# Designing a minibinder against a Sinosporangium FAS1 domain

The binder covers a helical surface of a FAS1 domain-containing protein from Sinosporangium, where alanines and leucines form a nonpolar patch bordered by polar and charged side chains. All structures and outcomes here are a model's predictions, plausible but untested by experiment.

Target sequence: MAGKPVVTAAASSPTLTTFAAAVKRADLTETLNKAKDITVFIPSNEAFSKVPKDKLSQLLGDKQKLTKVLNYHVVEGRKTPDDLKQGTLQTIDGGELITKNENGEITVNDAKVTCGNITTANATVYIIDKVLQPE

Starting binder, 86 residues: DLYRKEALKILRKALKKYIQGKIGSGTIMIILYDFAEIMLSASEKEAEDVFDEYVKENKVEITEDILKKRKDFLEAMRIFLKEMRQ

The binder meets this surface with helices 2 and 5. Every swap is made in the binder, and each trial builds on the best design so far, the current lead.

## K22L and Y33F

Loop residue K22 grazes target P14 and T17. Y33, in helix 2, lies against target R25, S57, L60 and G61, hydrogen-bonding to S57 and, through its backbone, R25. What verdict would you give K22L with Y33F?

Unfavourable; predicted binding goes down. The variant cannot be placed reliably. Losing the tyrosine hydroxyl may matter, but either swap could be responsible.

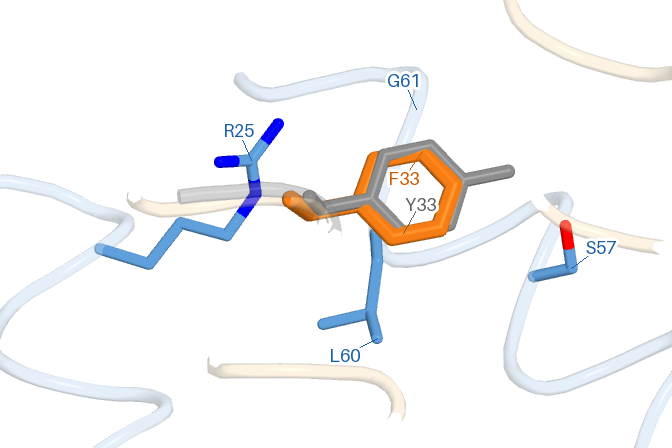
Y33F beside target R25, S57, L60 and G61, with the old side chain gray, the new one orange and target residues blue. Only one of the repeated predictions is pictured each time, with dashes for its possible hydrogen bonds; the discussion ignores those that don't recur across predictions.

## E75D and E83M

In helix 5, E75 forms a salt bridge with target K53, while E83 skims target S57 and Q58. Does the E75D, E83M variant represent an improvement?

No, a predicted regression. Its position on the target is uncertain, though the shorter aspartate might reach K53 less easily.

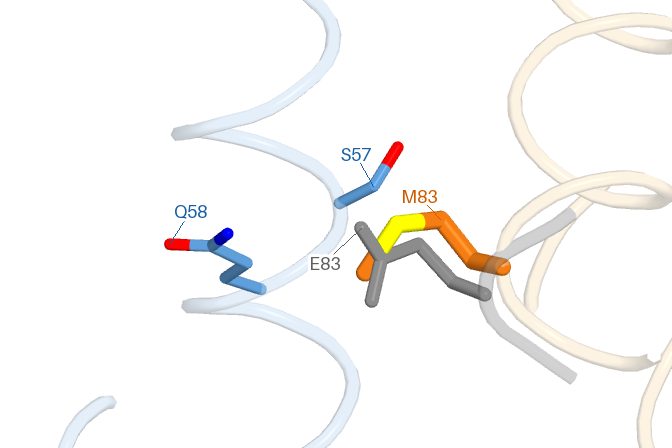
E83M beside target S57 and Q58.

## A36Q

A36, in helix 3, has no lasting contact with the target. Does A36Q reduce binding?

No, predicted binding holds, and the current lead stays. No dependable pose emerges, but the result fits a position outside the interface.

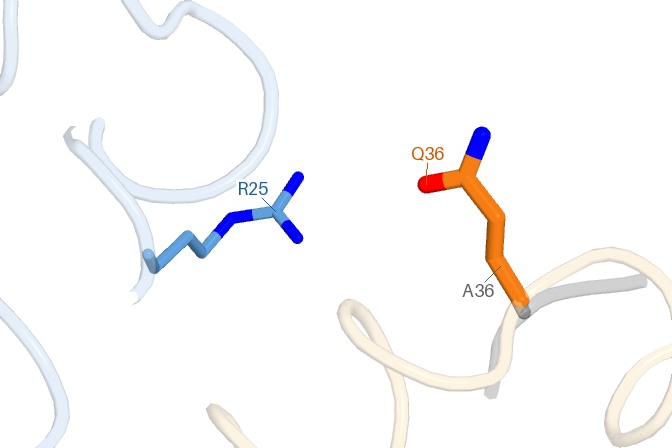
A36Q with target R25.

## M29I and F80G

M29, in helix 2, nestles among target K53, L56, S57 and L60; F80, in helix 5, brushes S57. Do M29I and F80G make this a better binder?

No, a worse one in the model, with its placement unresolved. Branched isoleucine may fit less well than flexible methionine, or glycine may destabilize helix 5.

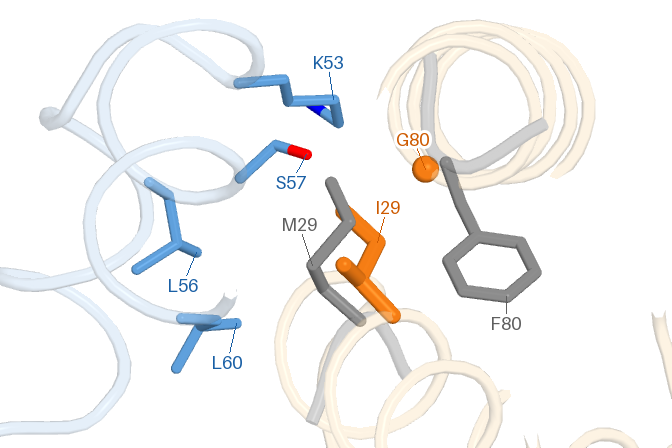
M29I and F80G laid onto the earlier design's pose, with target K53, L56, S57 and L60.

## D1S

D1, in the binder's opening loop, makes no consistent target contact. Would D1S leave it binding any differently from the current lead?

No, essentially no differently, by prediction, and the swap is dropped. The pose is uncertain, but this terminal charge appears dispensable.

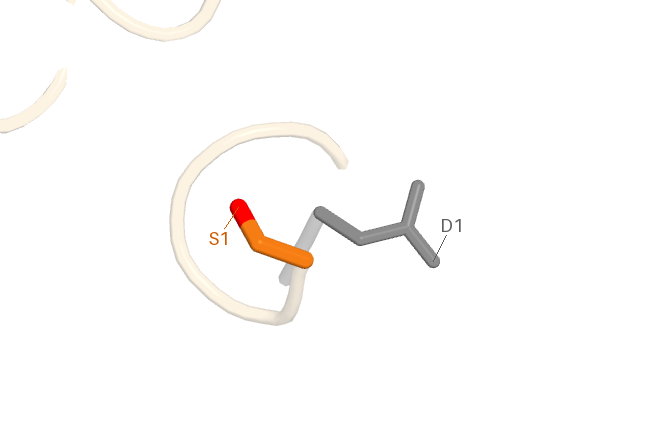
D1S, with no target residue near enough to draw.

## M29Q and Y33E

Binder M29 and Y33 both rest against target S57 and L60. In which direction do M29Q and Y33E push binding?

Downward, the model predicts. The new contacts cannot be read with confidence, but polar and charged replacements probably cover the target's leucines poorly.

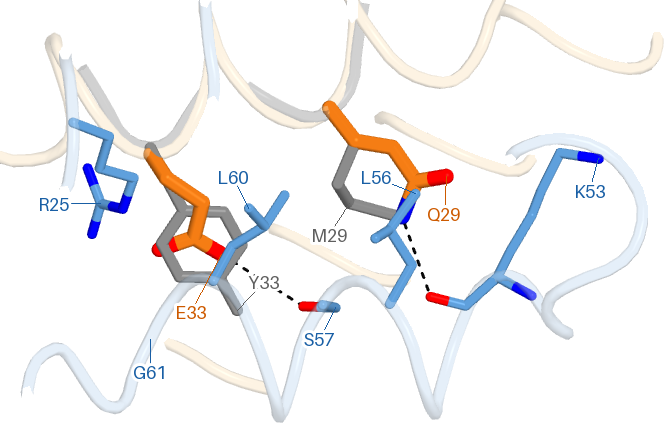
M29Q and Y33E with target R25, K53, L56, S57, L60 and G61.

## G26A and A76V

G26, in helix 2, only just reaches target T18 and L56; A76, in helix 5, grazes target K53. What verdict would you give G26A with A76V?

Favourable; predicted binding goes up, and both swaps enter the current lead. V76 presses against K53, while A26 lightly meets target T18, F48 and L56. Valine may cover the lysine's hydrocarbon stem, and alanine may steady the helix, but their contributions cannot be separated.

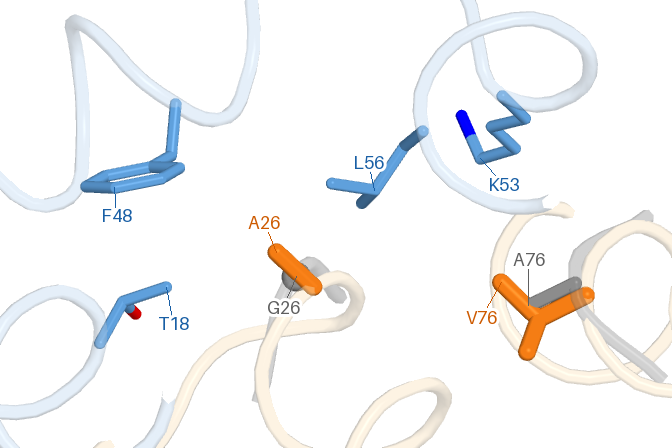
G26A and A76V with target T18, F48, K53 and L56.

## I30F

I30, in helix 2, sits against target A21, A22, R25 and L60. Does I30F represent an improvement?

No, a computed regression. There is no trustworthy pose to explain it, though the aromatic ring may suit this patch less well than compact isoleucine.

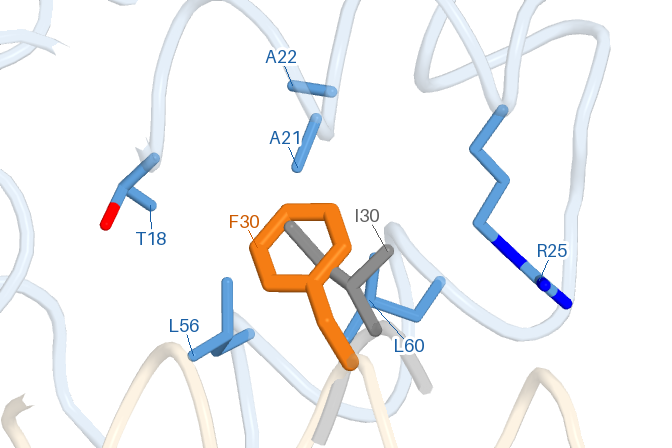
I30F among target T18, A21, A22, R25, L56 and L60.

## S25V and T27D

In helix 2, S25 skims target K53, and T27 hydrogen-bonds to target T18. Do S25V and T27D reduce binding?

No, they greatly increase predicted binding, and both are carried forward. D27 keeps the T18 bond, V25 brushes target K53 and L56, and binder A26 settles onto L56. Binder I30 loses its packing with target A22, and Y33 loses its backbone-mediated bonds to target R25 and S57. Aspartate may be a better hydrogen-bond acceptor here, but these contacts do not readily explain so large a gain.

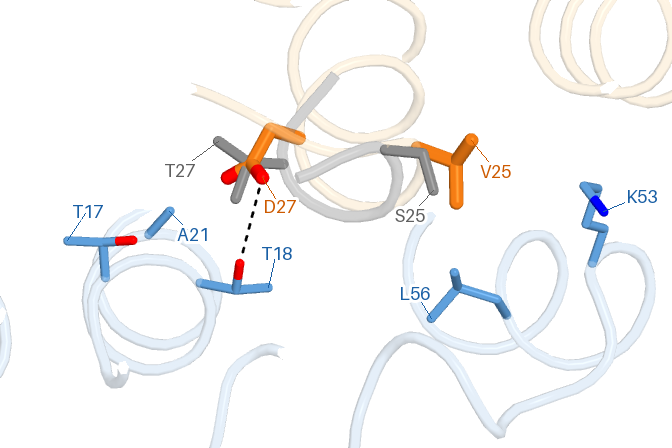
S25V and T27D with target T17, T18, A21, K53 and L56.

## V25A

Binder V25 makes only glancing contact with target K53 and L56. Does V25A make this a better binder?

No, it is about the same in the model, so valine stays. A25 grazes K53, and binder D27 now also leans on target T18. Valine's bulk seems unnecessary, which hints, without proving it, that T27D drives the preceding gain.

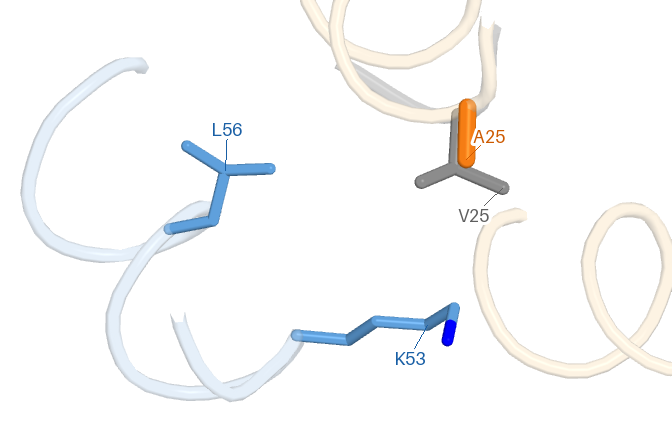
V25A beside target K53 and L56.

## Y18F and D72E

Binder Y18, in helix 1, has no regular target partner; D72, in helix 5, touches target K53 and forms a salt bridge with it. Would Y18F and D72E change how strongly the design binds?

No, predicted binding is essentially unchanged, and neither is kept. E72 preserves both interactions, and binder V25 rests more firmly on K53. Charge seems to matter more than length at position 72.

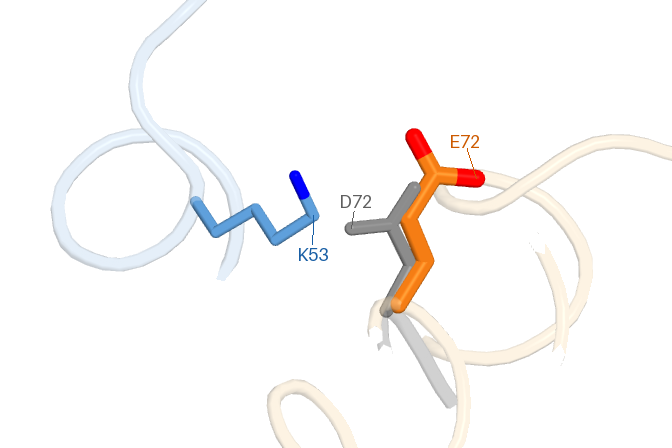
D72E beside target K53.

## Y33W

Binder Y33 now hydrogen-bonds to target S57 and covers S57, L60 and G61. In which direction does Y33W push binding?

Downward, by prediction. W33 bonds to the side chain and backbone of S57 and still covers L60 and G61, but its packing against S57 is lost, as is that of binder A26 against target L56. The larger ring may shift helix 2 out of its fit.

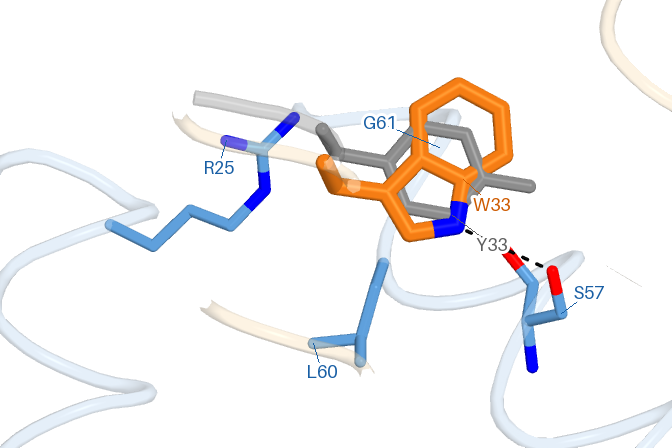
Y33W with target R25, S57, L60 and G61.

## I30E and Y33S

Binder I30 contacts target A21, R25 and L60, while Y33 spans target S57, L60 and G61. What verdict would you give I30E with Y33S?

Strongly unfavourable; predicted binding falls sharply. The model finds no convincing placement. Together the swaps probably strip away much of the nonpolar cover for L60.

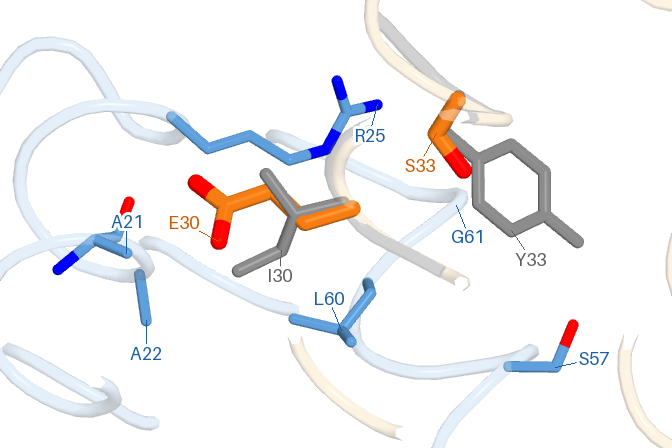
I30E and Y33S laid onto the earlier design's pose, with target A21, A22, R25, S57, L60 and G61.

## L40S

L40, in helix 3, makes no sustained contact with the target. Does L40S represent an improvement?

Yes, a predicted improvement, and it joins the current lead. S40 has no steady partner either. Elsewhere, binder D27 gains packing against target T18, and I79 draws away from target D54. The effect is presumably indirect; the contacts leave it unexplained.

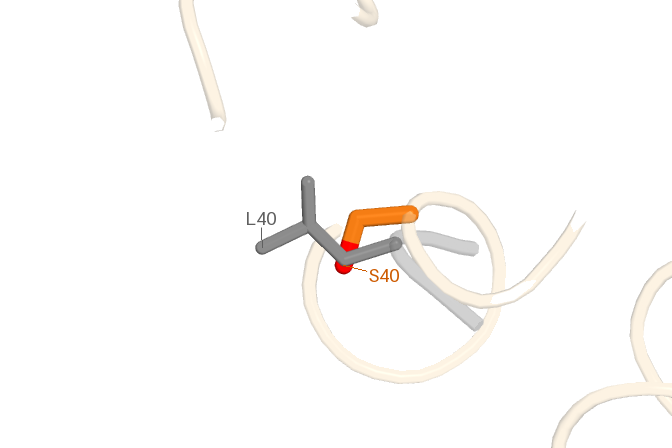
L40S, with no target residue near enough to draw.

## I30F and Y33F

Binder I30 lies against target A21, A22, R25 and L60; Y33 covers target S57, L60 and G61 and hydrogen-bonds to S57. Do I30F and Y33F reduce binding?

Yes, they greatly reduce predicted binding. F30 leaves R25 and adds target T18, F48 and L56. F33 gains packing and a backbone bond with R25 but loses the S57 bond. Binder A26 and D27 lose their packing against L56 and T18, respectively. The ring at 30 may displace these neighbours, and the missing hydroxyl may add to the cost.

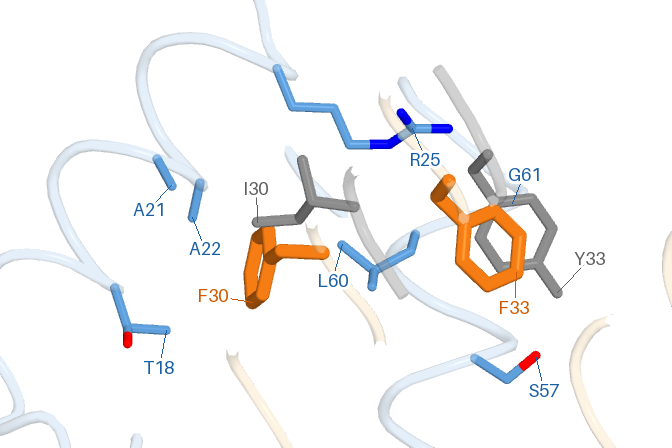
I30F and Y33F with target T18, A21, A22, R25, S57, L60 and G61.

## Y33E and I79V

Binder Y33 sits over target S57, L60 and G61, while I79, in helix 5, leans on target K53. Do Y33E and I79V make this a better binder?

No, a far worse one in the model. E33 forms a salt bridge with target R25 and bonds to S57, but abandons L60 and G61. V79 touches target K53 and D54. Other contacts shift, with binder A26 leaving target L56 and I30 leaving R25. The salt bridge probably cannot repay the lost ring packing, although I79V may share the blame.

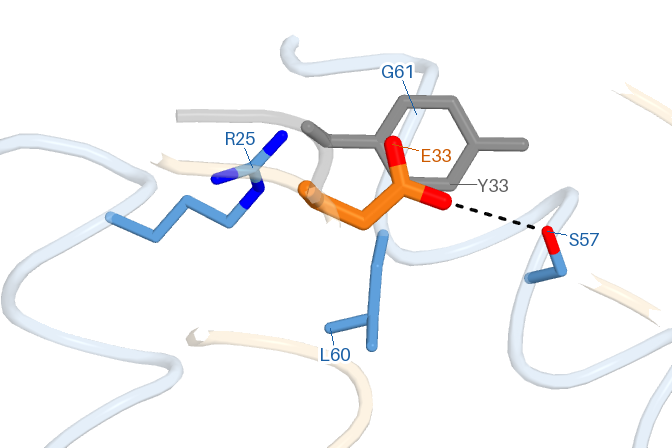
Y33E with target R25, S57, L60 and G61.

## S25V, G26A, T27D, L40S and A76V together

The best design carries these five swaps and is predicted to bind far better than the start, with a confidently modelled interface.

Final sequence: DLYRKEALKILRKALKKYIQGKIGVADIMIILYDFAEIMSSASEKEAEDVFDEYVKENKVEITEDILKKRKDFLEVMRIFLKEMRQ

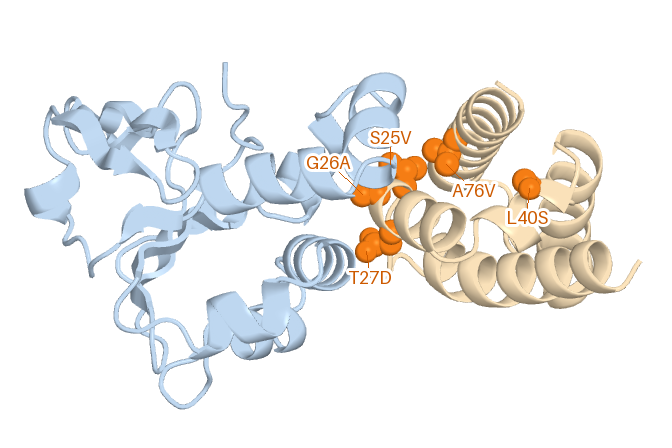
The final complex, with the target pale blue, the binder pale orange and side chains that differ from the start as orange spheres.

## What this target wants

The predictions favour a nonpolar face on binder helix 2: small A26 against target L56, flexible M29 across L56 and L60, and aliphatic I30 over A21, A22 and L60. At binder position 33 they favour tyrosine, which both covers target L60 and G61 and hydrogen-bonds to S57.

Acidic binder residues surround this face. D27 hydrogen-bonds to target T18 and E83 to S57, while D34 pairs with R25. Target K53 receives salt bridges from binder positions 72 and 75 and nonpolar cover from V76 and I79. Either acid appears acceptable at 72, as does valine or alanine at 25, and serine is preferred to leucine at 40, off the interface.

The predictions argue against phenylalanine at binder position 30 and tryptophan at 33. Paired swaps also caution, less directly, against removing the Y33 hydroxyl or putting polar side chains such as glutamine, glutamate or serine at 29, 30 or 33.